Q: What is the target, and where does the binder sit?

A: The target is a dehydratase medium subunit from Bacillota. The site spans a glutamate-rich helix and a neighboring strand.

Q: The target sequence is: MRAYEEIKPAVVIYCEDENAGSAYLNRICEGLEEEGVPFEVVIKSGDEPEFMAQNAARDSRIGIGIFLGRDGTCLLQHTKMPYNMPVMKIHGRLASAGDYRRLGANAARLAKNVPLSF

The starting binder, a nanobody, is: QVQLVESGGGVVQPGRSLRLSCAASGSNFSILRMGWYRQAPGKQRELVASIFSDSGSTNYADSVKGRFTISRDNSKNTMYLQMNSLKPEDTAVYYCYARVFLRDGTILRYNTAYWGQGTQVTVSS

How should I read the results?

A: Structures and binding effects alike are computed predictions, presumably reasonable but not measured. Each mutant is compared with the parent sequence, the best binder so far. Numbering is sequential along each chain and follows no antibody scheme.

Q: Take Leu32 to Lys in CDR1 with Arg103 to Gly in CDR3. Leu32 rests on target Cys29 and Glu33, while Arg103 grazes target Ala20 and Ile43. Would this mutant lose grip?

A: Yes, its predicted grip loosens sharply, and no reliable pose emerges. A charged lysine may suit leucine's packing site poorly, though glycine could also unsettle CDR3.

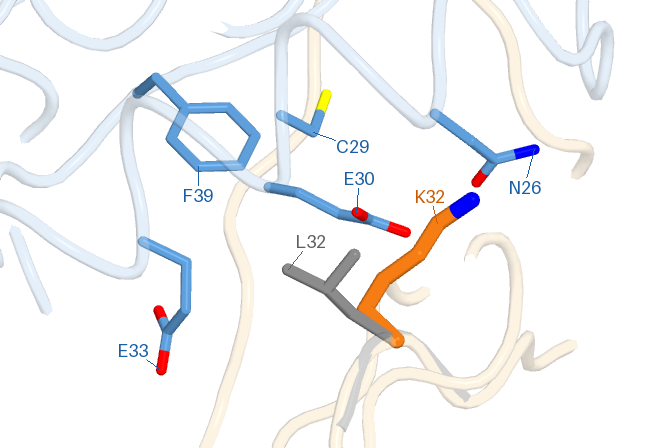
Leu32 to Lys is overlaid on the parent's pose, with the old side chain gray, the new one orange and target residues, including Cys29 and Glu33, blue. Only one of the repeated predictions is pictured each time, with dashes for its possible hydrogen bonds; the discussion ignores those that don't recur across predictions.

Q: Can I order Leu32 to Phe with Arg99 to Gly without losing binding? Both old residues touch target Glu33, and CDR3's Arg99 forms a salt bridge with it.

A: No, binding is expected to drop. The pose is uncertain, so the contacts offer no explanation, but phenylalanine may be too bulky here.

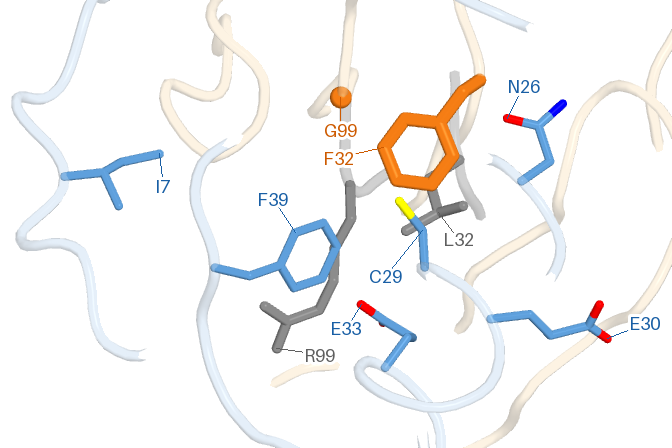
Leu32 to Phe and Arg99 to Gly appear with target Cys29 and Glu33.

Q: Does Arg33 to Asp with Thr112 to Pro make a better binder? Arg33 pairs with target Glu33, and Thr112 brushes target Glu5.

A: No, a much worse one in the prediction, with no dependable placement. Aspartate probably turns attraction into repulsion, and proline may distort CDR3.

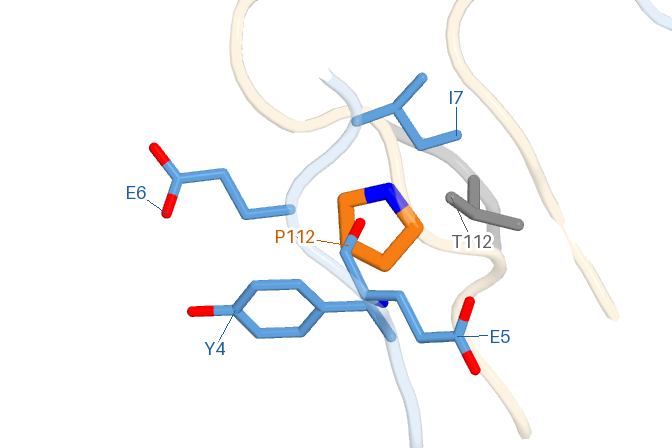
Thr112 to Pro is overlaid on the parent's pose with target Tyr4 and Glu5.

Q: Which way does binding move for Ile107 to Tyr with Tyr110 to Phe? Ile107 has no lasting contact, while Tyr110 lies against target Glu33 and Phe39 and hydrogen bonds to that glutamate.

A: Predicted binding stays about level, so the parent sequence stands. Tyr107 reaches target Val42, and Phe110 keeps the packing without the hydrogen bond. The hydroxyl may be dispensable, or the new contact may offset its loss.

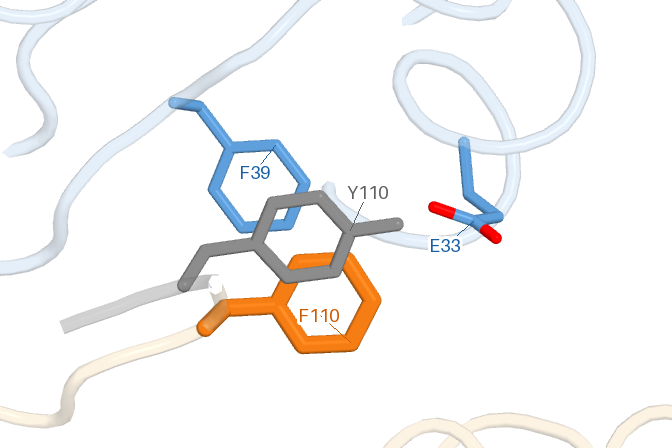
Tyr110 to Phe is shown with target Glu33 and Phe39.

Q: What's the verdict on Leu32 to His with Leu108 to Ile? Leu32 meets the target helix, and Leu108 meets Val41 on the target strand.

A: Unfavorable: weaker predicted binding, with the pose unresolved. Histidine's polarity or isoleucine's different branching could disturb the fit.

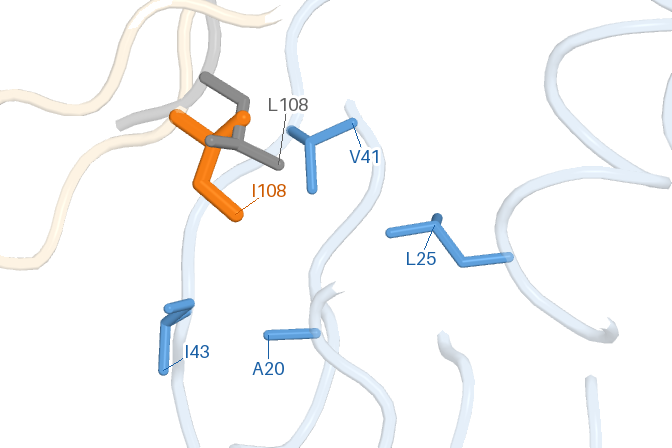
Leu108 to Ile is shown with target Ala20, Val41 and Ile43.

Q: Consider Asn28 to Ile with Asp54 to Glu. Asn28 has no stable contact. Asp54, in CDR2, touches target Asn26 and pairs with target Arg27, but sits near the like charge of target Glu30. Would the grip loosen?

A: No, the modelled grip tightens greatly, and this becomes the parent sequence. Glu54 lies along target Ala23, Asn26 and Arg27, and its backbone hydrogen bonds to target Glu30. Binder Phe29 gains target Ala20 and Gly21, and binder Leu32 gains target Glu30, while binder Tyr114 leaves target Tyr4. Glutamate's longer reach plausibly eases the repulsion, although Ile28, still without a stable contact, might help by shaping CDR1.

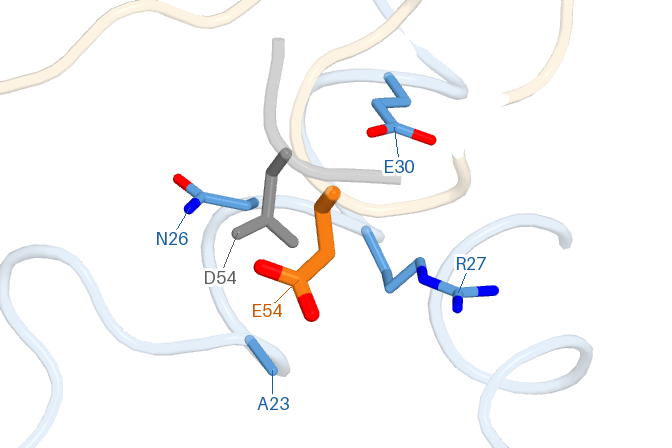
Asp54 to Glu appears with target Ala23, Asn26, Arg27 and Glu30.

Q: Can I safely order Ser55 to Asn with Gly105 to Ala? Ser55 touches target Arg27 and hydrogen bonds to target Glu30 through both backbone and side chain. Gly105 skims target Ile43.

A: No, predicted binding falls steeply, leaving no trustworthy pose. Asparagine may not reproduce serine's compact bonding geometry, or the CDR3 loop may need glycine's flexibility.

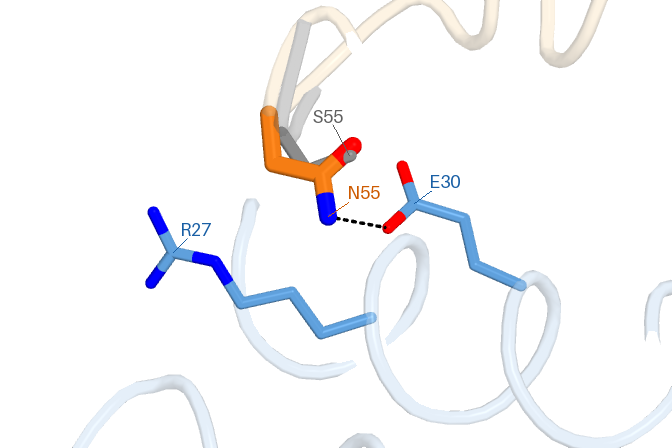
Ser55 to Asn is shown with target Arg27 and Glu30.

Q: Does Arg33 to Leu with Leu108 to Ile improve the binder? Arg33 has its salt bridge to target Glu33. Leu108 now touches target Ala20 and Val41, sharing a backbone hydrogen bond with the latter.

A: No, it is predicted to be worse. Leu33 touches target Glu33 without pairing charges, while Ile108 keeps leucine's contacts and adds target Ile43. Binder Leu32 loses target Asn26, and binder Glu54 loses its contacts with target Arg27 and Glu30. A poorer hold on the helix seems the likely cost.

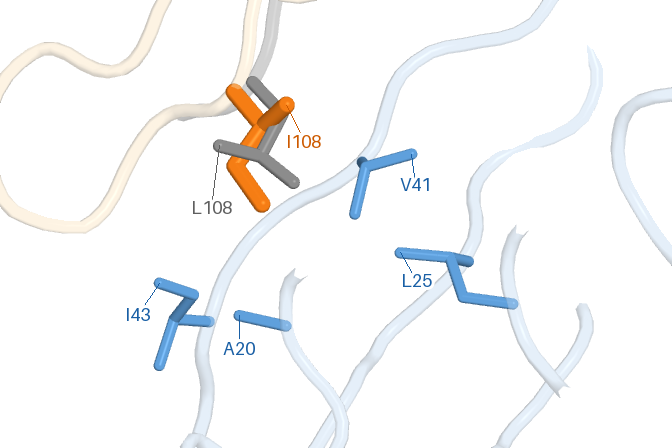
Leu108 to Ile appears with target Ala20, Leu25, Val41 and Ile43.

Q: In which direction does Leu32 to Phe with Ser55 to Ala take binding? Leu32 nestles among target Asn26, Cys29, Glu30 and Glu33, and Ser55 bonds to target Glu30.

A: Far downward in the prediction, with no settled pose. Alanine lacks serine's hydrogen-bonding hydroxyl, which may compound an awkward fit for phenylalanine.

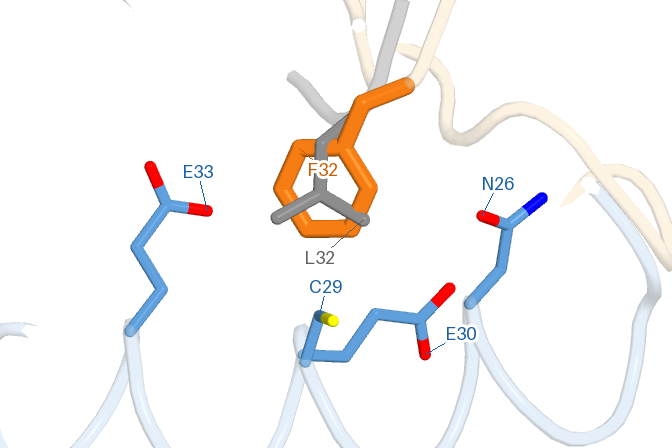
Leu32 to Phe is shown with target Asn26, Cys29, Glu30 and Glu33.

Q: And the verdict on Leu32 to Phe, at that same helix contact, with Ser30 to Lys? Ser30 only just reaches target Asn26.

A: Unfavorable: computed binding weakens. Lys30 touches target Gly21 and Asn26 and hydrogen bonds to the glycine's backbone, while Phe32 loses target Asn26. Binder Phe52 and Ile107 gain target Glu34 and Val42, respectively, but binder Glu54 loses its contacts with target Arg27 and Glu30. The larger ring may shift the binder enough to outweigh the additions.

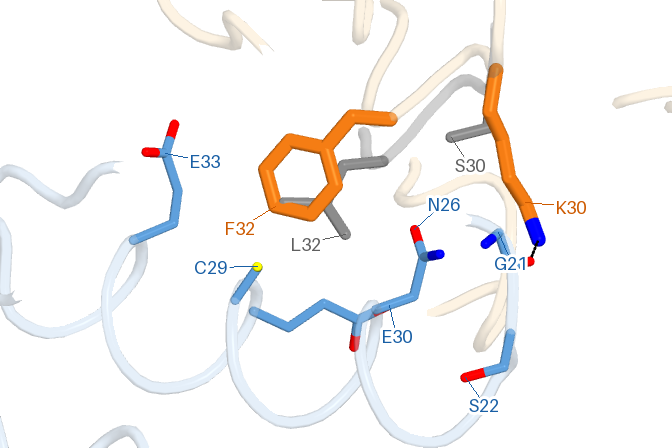
Leu32 to Phe and Ser30 to Lys appear with target Gly21, Asn26 and Cys29.

Q: Would Arg99 to Gly with Leu102 to Ile cost grip? Arg99 forms a salt bridge with target Glu33, and Leu102 has no consistent contact.

A: No, the predicted grip tightens, and both substitutions join the parent sequence. Neither new residue holds a target contact. However, binder Phe52 gains target Glu34, binder Glu54 hydrogen bonds to target Asn26, and binder Leu108 reaches target Ile43. With binder Arg33 already pairing with target Glu33, removing a second arginine may let its neighbors settle, though Ile102 could contribute too.

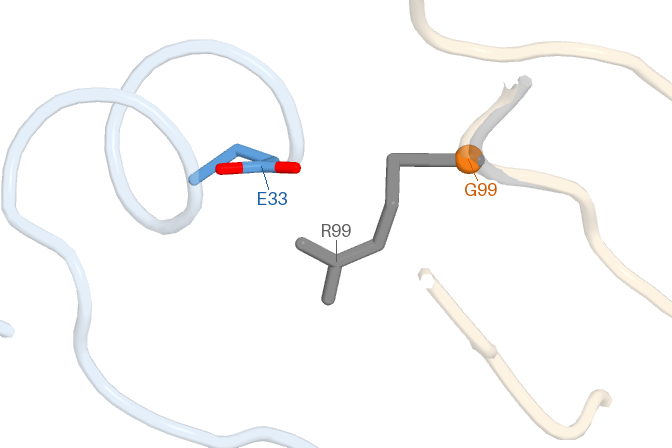
Arg99 to Gly is shown with target Glu33.

Q: Can I order Thr106 to Asp with Thr112 to Asp without worry? Thr106 shares a backbone hydrogen bond with target Ile43, and Thr112 now grazes target Glu33.

A: Yes, binding is expected to hold about steady, though the parent sequence stays. Asp106 keeps the backbone bond and adds packing against target Ile43. Asp112 puts a like charge near target Glu33, and binder Arg33 loses its salt bridge. The contacts don't clearly explain why this costs so little.

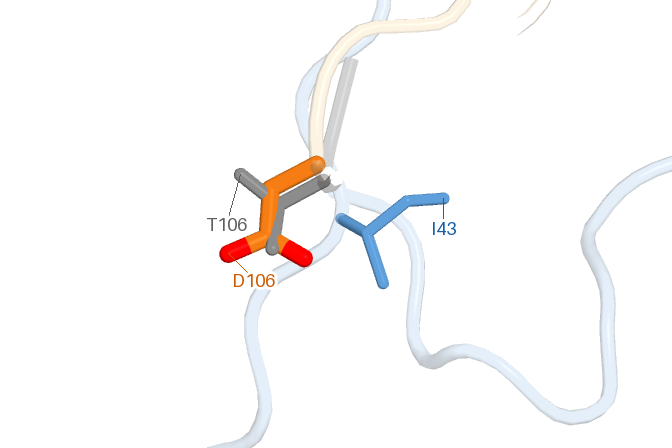
Thr106 to Asp is shown with target Ile43.

Q: Does Phe101 to Leu with Leu108 to Phe give a better binder? Phe101 covers target Cys29 and Phe39, and Leu108 sits against target Ala20, Val41 and Ile43.

A: No, a far worse one by prediction, without a convincing pose. Both positions remain hydrophobic, so shape probably matters at one or both.

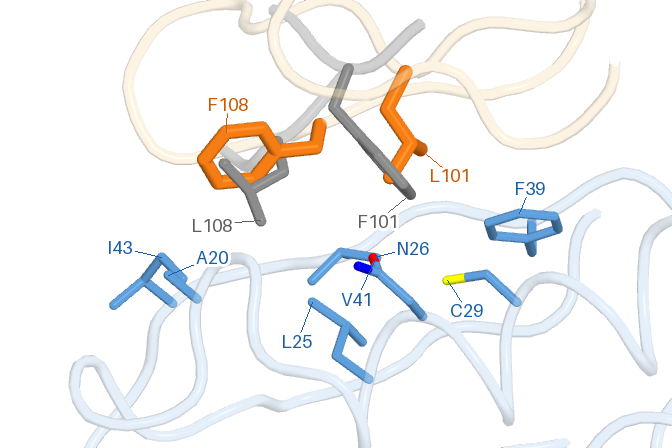
Phe101 to Leu and Leu108 to Phe appear with target Cys29, Phe39, Val41 and Ile43.

Q: Which way does Phe52 to Asp with Arg103 to Tyr move binding? Phe52 lies across target Glu30, Glu33 and Glu34, and Arg103 now pairs with target Asp17.

A: Steeply downward, as modelled, and the placement is unclear. Aspartate would face three glutamates, which likely repel it, and tyrosine cannot keep arginine's salt bridge.

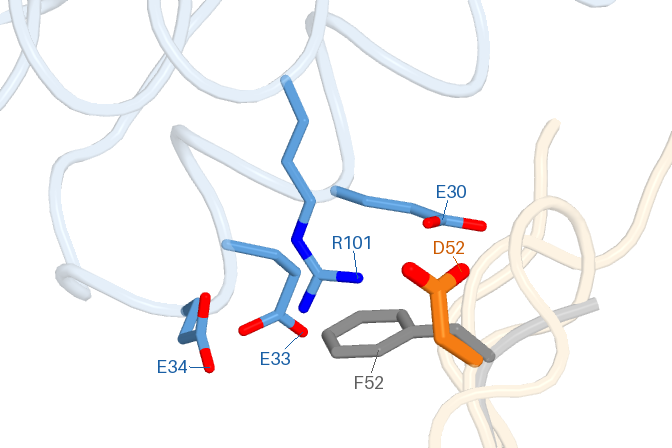
Phe52 to Asp is overlaid on the parent's pose with target Glu30, Glu33 and Glu34.

Q: What's the verdict on Phe52 to Lys with Arg103 to Tyr, starting from those same contacts?

A: Unfavorable: much weaker predicted binding. Lys52 touches target Glu30 and forms a salt bridge with target Glu34, but misses target Glu33. Tyr103 trades target Asp17 for packing against target Ile43, and binder Arg109 pairs with target Glu40. The new charge pairs apparently cannot replace the ring at 52, the arginine at 103, or both.

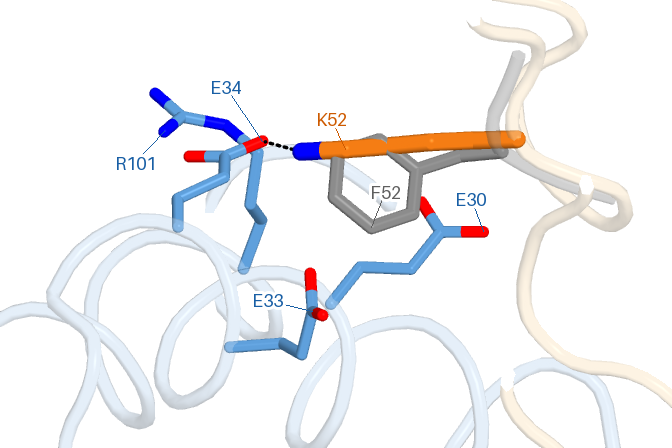
Phe52 to Lys is shown with target Glu30, Glu33 and Glu34.

Q: Would Leu32 to Gln with Tyr110 to Thr loosen the grip? Leu32 sits on the target helix, and Tyr110 spans target Glu33 and Phe39.

A: Yes, the computed grip loosens greatly, and no clear pose remains. Glutamine makes a packing residue polar, and threonine is probably too short to replace a ring.

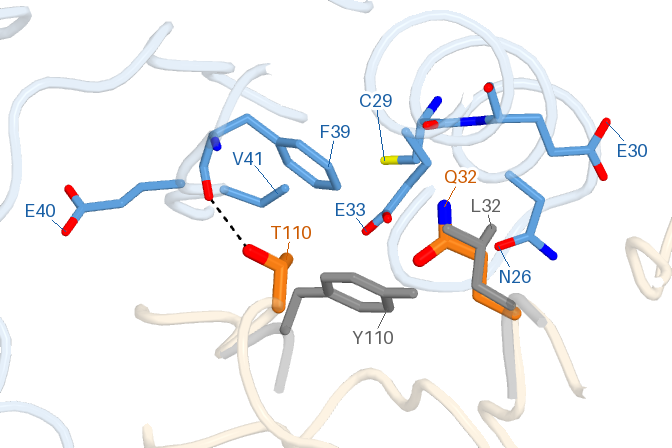
Leu32 to Gln and Tyr110 to Thr appear with target Cys29, Glu33 and Phe39.

Q: Can I order Leu32 to Asn with Phe52 to Leu and keep binding? The contacts of both old residues include target Glu30 and Glu33.

A: No, a large drop is predicted, with the binder's position in doubt. Both substitutions plausibly thin the nonpolar cover over the helix, but their effects can't be separated.

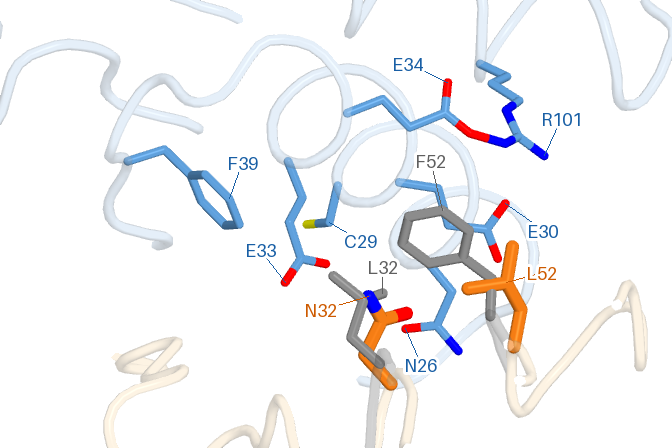
Leu32 to Asn and Phe52 to Leu appear with target Cys29, Glu30, Glu33 and Glu34.

Q: Does Phe29 to Tyr with Ser55 to Lys make it better? Phe29 rests on target Ala20 and Gly21, and Ser55 hydrogen bonds to target Glu30 and Arg101.

A: No, the prediction is worse. Tyr29 stays on target Ala20 and hydrogen bonds to its backbone, but Lys55 finds no lasting partner. Binder Arg109 pairs with target Glu40, while binder Leu32 loses target Glu30 and Glu33, and binder Glu54 loses its bond to target Glu30. Losing serine's bonds probably loosens the hold on the helix.

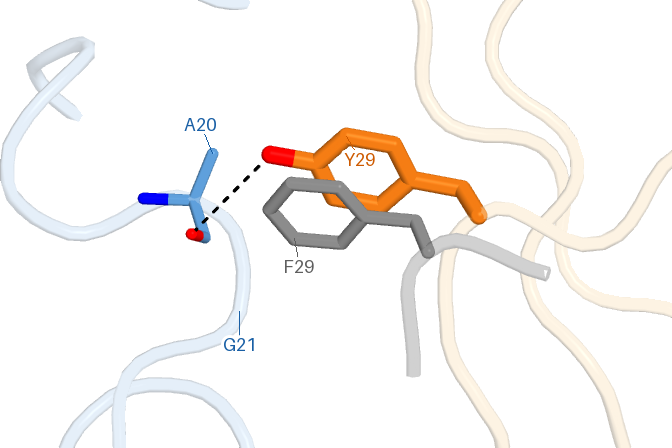
Phe29 to Tyr is shown with target Ala20 and Gly21.

Q: Which design comes out best overall?

A: The one carrying Asn28 to Ile, Asp54 to Glu, Arg99 to Gly and Leu102 to Ile. It is predicted to bind far better than the start, with a confidently modelled interface.

Its sequence is: QVQLVESGGGVVQPGRSLRLSCAASGSIFSILRMGWYRQAPGKQRELVASIFSESGSTNYADSVKGRFTISRDNSKNTMYLQMNSLKPEDTAVYYCYAGVFIRDGTILRYNTAYWGQGTQVTVSS

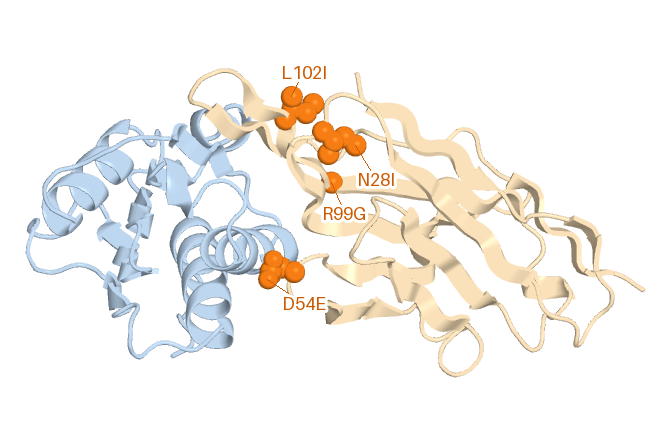
The whole final complex shows the target in pale blue and the binder in pale orange, with side chains that differ from the start as orange spheres.

Q: What does this target want from a binder?

A: Along the target helix, the predictions favor a binder with leucine at 32 and phenylalanine at 52 for packing, glutamate at 54 for reach, and a small hydrogen-bonding serine at 55 facing target Glu30. Binder Arg33 complements target Glu33, but another arginine at 99 appears unnecessary.

Toward the strand, they favor binder Phe101 and Leu108 for hydrophobic fit, an aromatic ring at 110, and backbone hydrogen bonds from 106 and 108. Binder Phe29 covers the target's Ala20 loop, and binder Arg103 pairs with target Asp17.

Because the substitutions come in pairs, these individual preferences are inferences. The predictions argue against polar or bulkier residues at 32, replacing the ring at 52 or the serine at 55, an acid at 33, and exchanging the side chains at 101 and 108. Even on this acidic helix, they favor preserving close fit over adding positive charge.